Q: An arginine on one of the target's helices meets a tryptophan, a glutamate and an aspartate from the binder all at once. The target is a histidine phosphatase family protein from the Terrabacteria group, and its partner is a 70-residue minibinder.

Target: MAAVGEGERATRVRRRRADRIRAPGRGRRAREVAQGVGPTRQQAPPRLDALKAARLRTFYAVRHAKAGSRSEWTGDDRKRPLNKKGLEQAEKLVSLLARYPIAAIYSSGYLRCVQTVRPLARSRKLEVKVSPSLEEGHGLEGLTEFLGDRSLDDVVLSTHGDIIDELVEDLVAREVIEPGEGGIDKGATWLLEADEHGMAVRARYIPAP

Starting binder: MKEKLKEILWIIEDMKDKLYAEITELREEISKNKGGESSKKKKEKIKLLELQIDVLEIMEEEVKEMLKNA

Predicted complex (target, then binder):
């Protein structure tokens, strides 16, 4: 029972494929032979290593849609809602993301983030799961917690501008995108493909609707 | 049954979202044109919309209790 290299014990962590390479065709391949997962490293039989190879997992990081003015809001900022334009953006996310096989939706507990993905959740018969990690002030680490969880794939993450800013800075610093590529607009989505270590190694910007 | 109750929750949430958006718009309009009879009527409408939200929250709790027992 190797500790697996880097990781171990009941943990796994281990810590494959994406074969979510965006090449034509949808691959199945290497599917699942299910390999065996995780375990372990190096020197495993070649077939297991090949099957663990780099199936990238997909995440959709959404900045909440347009909200009402902070200066006109007199209550708890966590409850400041989307404005009418933001609700329209939230409805349009349904068709904008229609082609993606979304399996789960997580959101900051801030109302505006939940509202942004509520129509999408309804259309896909999914719940919006609140996670404090996606709340304002948690930084990029809030996202990388999800990207590093190998059990998650095709997950929507509704969050805040400060976190998206840090994401973009990290993508530029690691040369995943060019400086100035994409954006950070409210209601926009970064489609991220993460490797087995939780690093986004490909990214594409989907403009706000 | 459980799926229908979840759809009802979604409807309630959608109705509340729209009421909040209207309140937001009214508050922005009051800010641009403070005072006067027009602002007073908009403030009264906000109170009515907030009451509607309170009623929807009561209904939401009832549906959530039904879901626990379903």
């Amino acid at each position: 029972m190797a500790a697996v290299g880097e990781g171990e014990r009941a943990t796994r962590v281990r810590r494959r494929r994406a074969d979510r390479i965006r090449a034509p065709g949808r691959g199945r391949r290497a599917r699942e032979v299910a390999q065996g997962v995780g375990p372990t490293r190096q020197q495993a039989p070649p077939r297991l290593d090949a099957l663990k190879a780099a199936r990238l997992r997909t995440f959709y990081a959404v900045r909440h849609a347009k909200a009402g003015s902070r200066s006109e809001w007199t209550g708890d900022d966590r409850k400041r809602p989307l404005n009418k334009k933001g609700l329209e953006q939230a409805e349009k996310l349904v068709s904008l993301l229609a082609r993606y096989p979304i399996a789960a939706i997580y959101s900051s507990g801030y109302l505006r983030c939940v509202q942004t993905v509520r129509p999408l959740a309804r259309s896909r018969k999914l719940e919006v799961k609140v996670s404090p990690s996606l709340e304002e002030g948690h930084g990029l680490e809030g996202l990388t917690e999800f990207l590093g969880d190998r059990s998650l794939d095709d997950v929507v993450l509704s969050t805040h501008g400060d976190i998206i800013d840090e994401l973009v800075e990290d993508l530029v610093a690691r040369e995943v995108i060019e400086p100035g590529e994409g954006g950070i607009d409210k209601g926009a989505t970064w489609l991220l493909e993460a490797d087995e270590h939780g690093m986004a190694v490909r990214a594409r910007y989907i403009p706000a609707p | 049954m459980k799926e229908k109750l979840k759809e009802i929750l979604w409807i309630i949430e959608d109705m509340k979202d729209k009421l909040y958006a209207e309140i937001t718009e009214l508050r922005e309009e009051i800010s641009k044109n403070k005072g006067g009879e027009s602002s007073k009527k908009k403030k009264e409408k906000i109170k009515l919309l907030e009451l509607q939200i309170d009623v929807l929250e009561i209904m939401e709790e009832e549906v959530k209790e039904m879901l626990k027992n379903a």

How do they fit together?

A: That arginine is the target's Arg118, and the binder approaches it with its first helix. Binder Trp10 lies against it and target Arg122, while binder Glu13 and Asp17 form salt bridges with it. Asp17 also rests on target Leu87 and Gln115, hydrogen bonding to the latter, and binder Asp14 sits near the like charge of target Glu91.

Farther along, binder Tyr20 meets target Pro81, and binder Ala21 meets target Asn83 and Lys84. Binder Glu25 forms a salt bridge with that lysine, and binder Ser31 hydrogen bonds to target Glu72. Every structure and outcome here is a computed view of the interface, not a lab result.

Q: Does the swap D17E leave binding intact?

A: No, it is predicted to impair binding severely, and the mutant has no reliable placement on the target. Glutamate keeps the charge but adds a methylene, which may keep it from fitting target Gln115 and Arg118 as aspartate does.

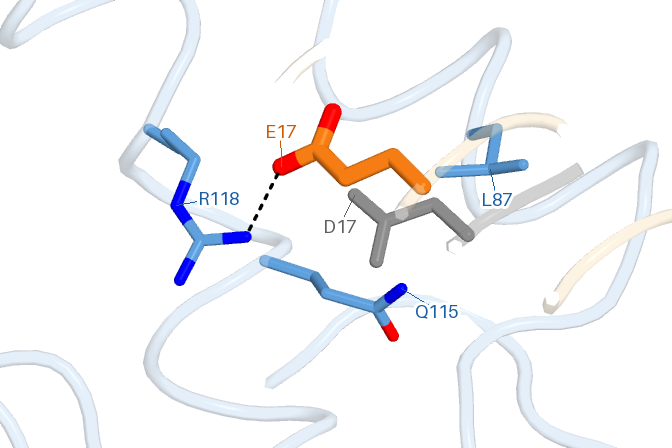
D17E beside target Leu87, Gln115 and Arg118, with the old side chain in gray, the new one in orange and target residues in blue. Throughout, dashed lines are the polar contacts of just the one model drawn; the text goes by what most predictions agree on, which may be fewer bonds.

Q: Is K18E predicted to strengthen or weaken binding?

A: To weaken it. Binder Lys18 only grazes target Leu87, and the mutant's position is uncertain, so contacts explain little. Reversing the charge may be unwelcome on a stretch of helix that is already acidic.

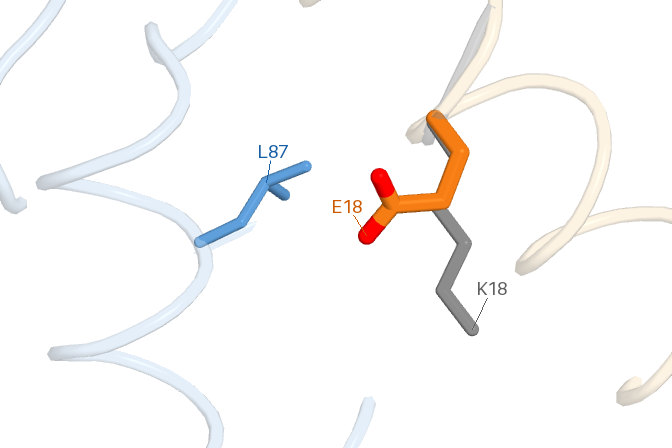
K18E near target Leu87, with the mutant laid onto the earlier design's pose.

Q: Where does D17S land relative to the parent, meaning the best design so far?

A: Far below it in the predictions, with no convincing docking. Serine can hydrogen bond, but it is short and neutral, so it probably replaces neither aspartate's salt bridge to target Arg118 nor its packing.

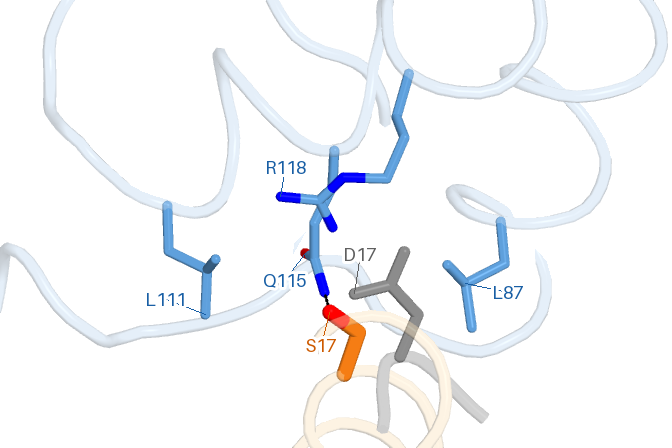
D17S with target Leu87, Leu111, Gln115 and Arg118.

Q: What happens to binding if we go with E25A?

A: Predicted binding gets weaker, and the binder's placement becomes unclear. Its Glu25 lies against target Lys84 and pairs with that charge. Alanine has neither the reach nor the acidic group, and either loss could matter.

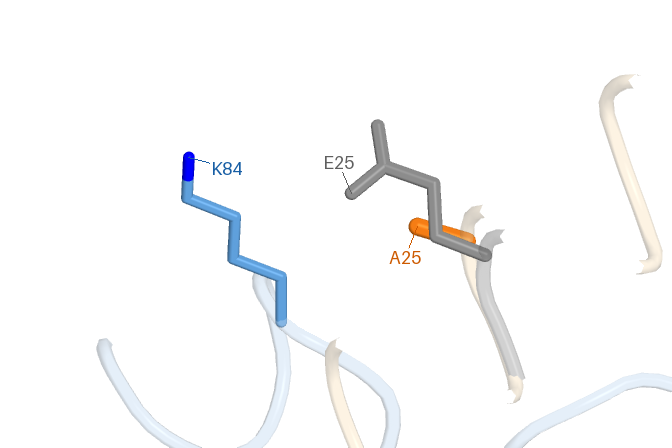
E25A with target Lys84.

Q: Do D17Y and R27L together leave binding intact?

A: Yes, predicted binding is essentially untouched, and the parent stays. Binder Tyr17 gives up aspartate's polar bonds and instead leans on target Leu111, Gln115 and Arg118. Binder Leu27 skims target Glu72, where arginine also brushes Trp73. Elsewhere, binder Trp10 gains a backbone hydrogen bond with Arg118, and binder Glu13 stops packing there. Aromatic packing may compensate for the lost bonds, though the two swaps cannot be separated.

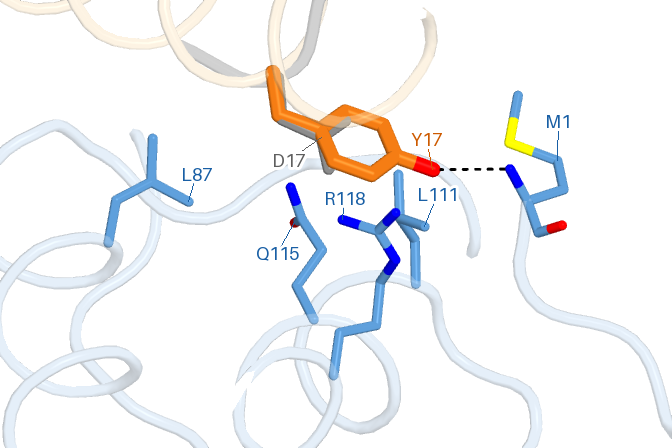
D17Y with target Met1, Leu87, Leu111, Gln115 and Arg118, the old binder laid onto the new pose.

Q: Is T24V predicted to strengthen or weaken binding?

A: To strengthen it greatly, and this mutant becomes the parent. Binder Thr24 hardly reaches target Gly68, Pro81 and Asn83, whereas valine nestles against them. The side chains are similar in size and branching, but valine has a methyl in place of the hydroxyl. This loop surface seems to prefer a nonpolar group, perhaps because burying a hydroxyl without a partner is costly.

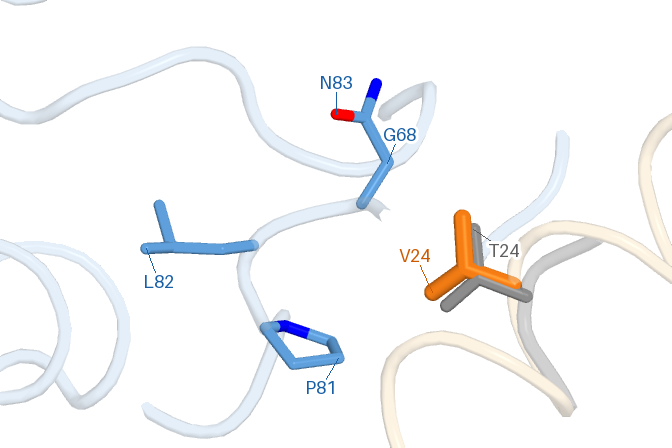
T24V with target Gly68, Pro81, Leu82 and Asn83.

Q: Where does S31G land relative to this parent?

A: On par, as modelled, so it is not kept. Glycine loses serine's hydrogen bond and most of its contact with target Glu72, while binder Glu28 picks up contact with target Ser69. Either the bond is worth little or the new contact offsets it.

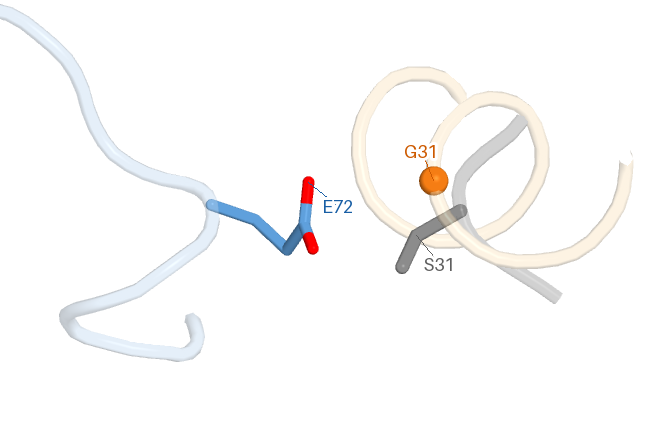
S31G with target Glu72.

Q: What happens if we go with R27K?

A: Nothing really; predicted binding is roughly unchanged, and the parent stays. Both side chains are positive, and both only brush target Glu72, Trp73 and Thr74.

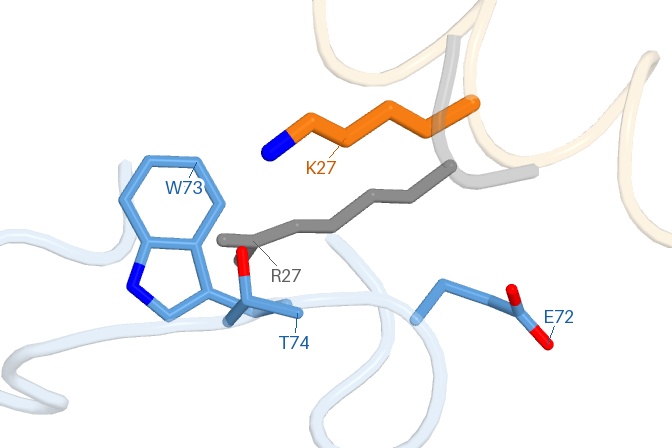
R27K with target Glu72, Trp73 and Thr74.

Q: Does D17E with Y20F leave binding intact?

A: No, predicted binding is badly impaired, and no trustworthy arrangement emerges. In the parent, binder Asp17 bonds to target Gln115 and Arg118, and binder Tyr20 rests on target Pro81 and Leu111. D17E alone is very damaging in the starting design, so it could account for this, leaving the value of tyrosine's hydroxyl unknown.

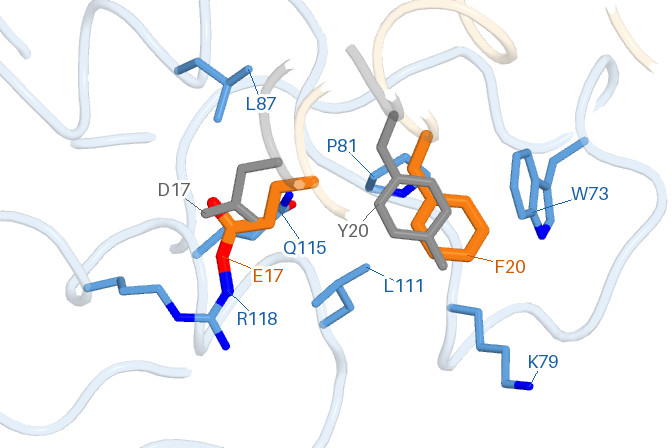
D17E and Y20F with target Trp73, Lys79, Pro81, Leu87, Leu111, Gln115 and Arg118.

Q: Are Y20I and S31D together predicted to strengthen or weaken binding?

A: To weaken it sharply. Binder Ile20 keeps contact with target Pro81 but lacks the ring's reach to Leu111. Binder Asp31 trades the hydrogen bond to target Glu72 for a like charge beside it. Binder Val24 also comes away from target Gly68 and Asn83. Lost packing and repulsion are both plausible causes, and neither swap is isolated.

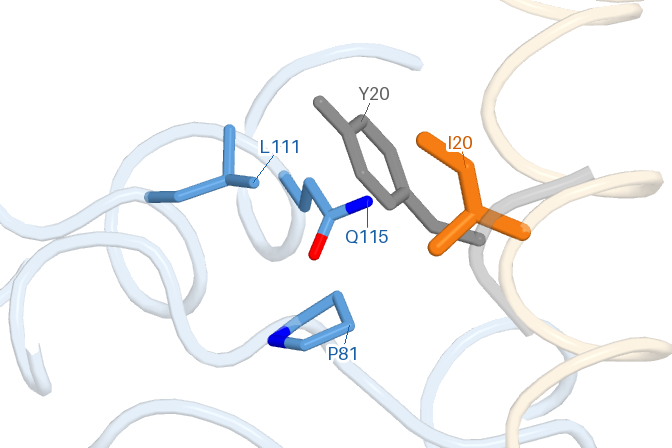
Y20I with target Pro81, Leu111 and Gln115.

Q: Where does the mutant with K18L and S31H land?

A: Below the parent, by prediction. Binder Leu18 grazes target Leu87 just as lysine does, and binder His31 keeps serine's hydrogen bond and packing with target Glu72. The contacts do not explain the drop.

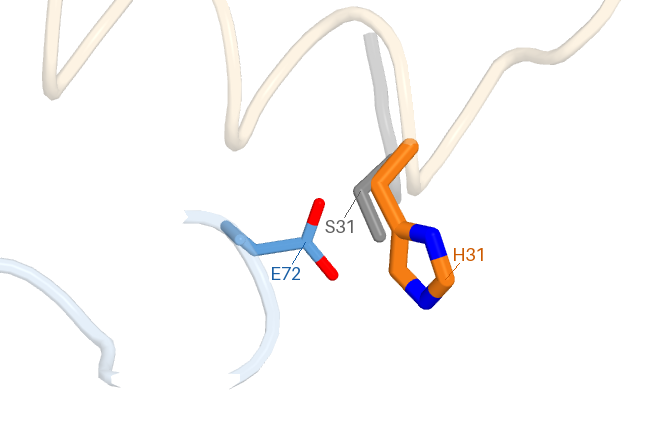
S31H with target Glu72, the old binder laid onto the new pose.

Q: What happens to binding with E13L?

A: It is predicted to improve, and this mutant becomes the parent. Binder position 13 loses its salt bridge to target Arg118, but leucine still lies against that side chain. Arginine offers a hydrocarbon stem and a flat face as well as a charge. With binder Asp17 already supplying a countercharge, a nonpolar neighbor may suit it better.

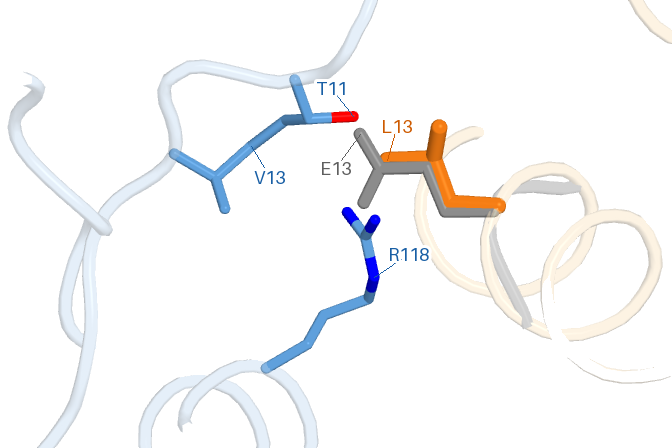
E13L with target Thr11, Val13 and Arg118, the old binder laid onto the new pose.

Q: Does K34P leave binding intact?

A: Yes, it is modelled as essentially untouched, and the swap is not kept. Neither residue makes lasting target contact from this binder loop. Binder Ser31 loses its hydrogen bond to target Glu72, again suggesting that bond is dispensable.

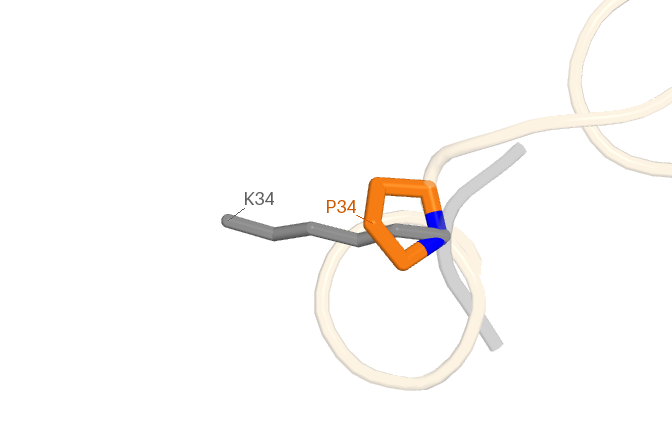
K34P, with no target residue close enough to be drawn.

Q: Is E25D with R27K predicted to strengthen or weaken binding?

A: To strengthen it, and both swaps pass into the new parent. Binder Asp25 stays against target Lys84 without glutamate's salt bridge, while binder Lys27, like arginine, only skims target Glu72, Trp73 and Thr74. New packing appears elsewhere: binder Trp10 on target Arg118, binder Glu22 on target Lys84, and binder Val24 on target Trp73.

The shorter acid may let the helix settle more snugly. R27K alone is neutral in an earlier parent, which points toward E25D, but the swaps could depend on each other.

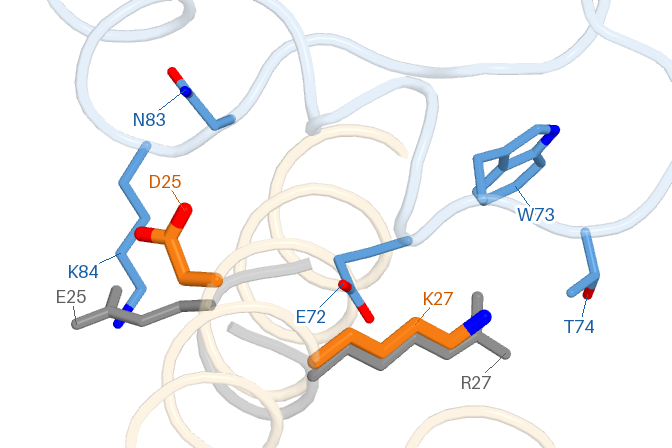
R27K and E25D with target Glu72, Trp73, Thr74, Asn83 and Lys84.

Q: Where does E28D land relative to that parent?

A: On par in the predictions, so the parent stays. Neither acid at binder position 28 holds a consistent contact with the target here, and the charge is the same.

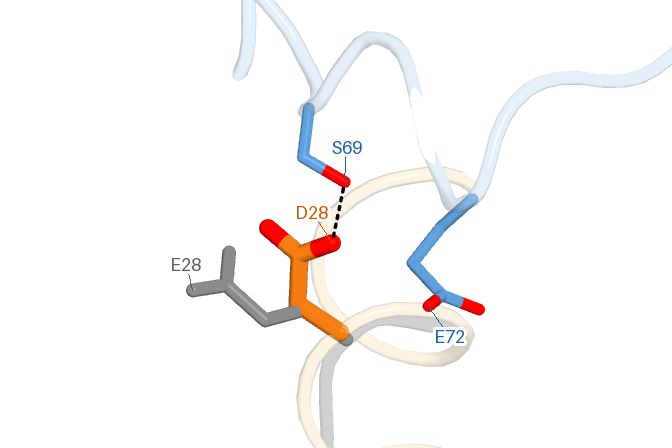
E28D with target Ser69 and Glu72.

Q: What happens if we go with L67I?

A: Predicted binding hardly moves, and the swap is left behind. It exchanges similar nonpolar side chains on the binder's second helix, and neither engages the target.

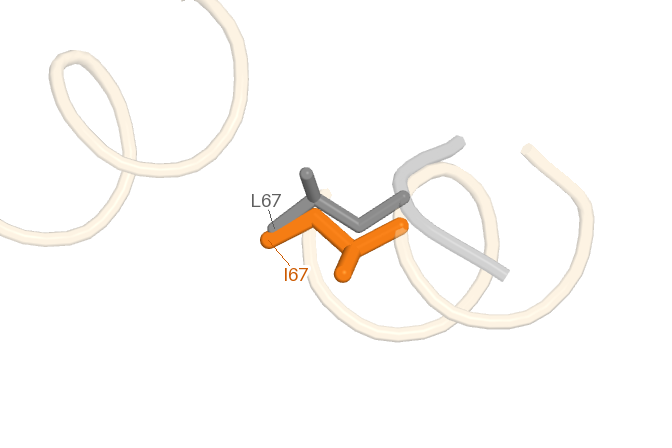
L67I, with no target residue near enough to show.

Q: Does L19K leave binding intact?

A: Yes, it is expected to stay about the same, and the parent is retained. Although binder position 19 is on the contacting helix, neither leucine nor lysine there keeps in touch with the target, which probably explains the tolerance.

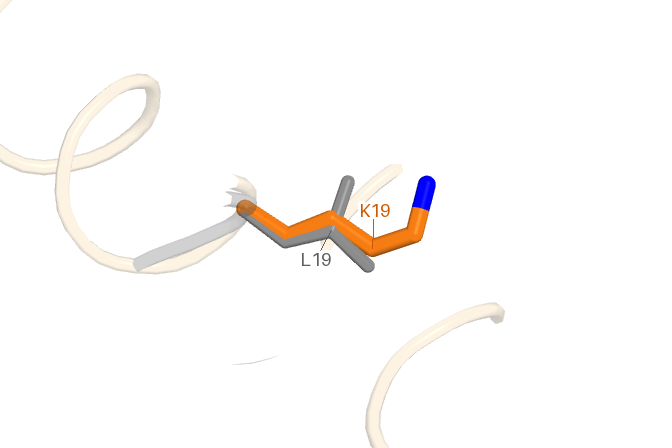
L19K, with no target residue within drawing range.

Q: Which design is best overall?

A: The one carrying E13L, T24V, E25D and R27K. Its predicted binding is far better than the starting design's, and its interface is modelled with confidence.

Final binder: MKEKLKEILWIILDMKDKLYAEIVDLKEEISKNKGGESSKKKKEKIKLLELQIDVLEIMEEEVKEMLKNA

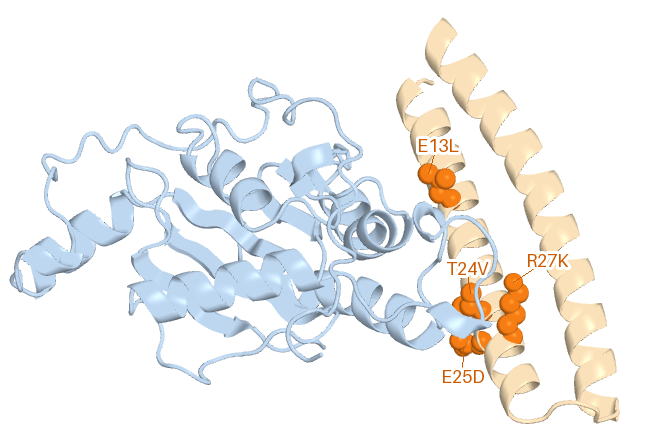
The whole final complex, with the target pale blue, the binder pale orange and side chains that differ from the start as orange spheres.

Q: So what does this target want from a binder?

A: The predictions favor one helix face running from target Arg118 and Arg122 to the loops around target Pro81 and Trp73. At the arginine end, they favor nonpolar leucine at binder position 13 beside a short acid, Asp17, that engages target Gln115 and Arg118. Glutamate and serine are the swaps to avoid at 17, while tyrosine is tolerated, at least alongside R27L.

At the loop end, the clearest preference is for compact, nonpolar valine at binder position 24. Binder position 25 does better with an acid than with alanine beside target Lys84, and best as aspartate paired with binder Lys27, even without a salt bridge.

Binder Trp10 and Ala21 also supply packing, though no alternatives are tested. It looks prudent to keep binder Lys18 and an aromatic ring at 20, and to avoid an acid at 31 beside target Glu72, although much of that evidence comes from paired swaps. The changes at binder positions 19, 28, 34 and 67, which lack steady contact in those mutants, make little predicted difference.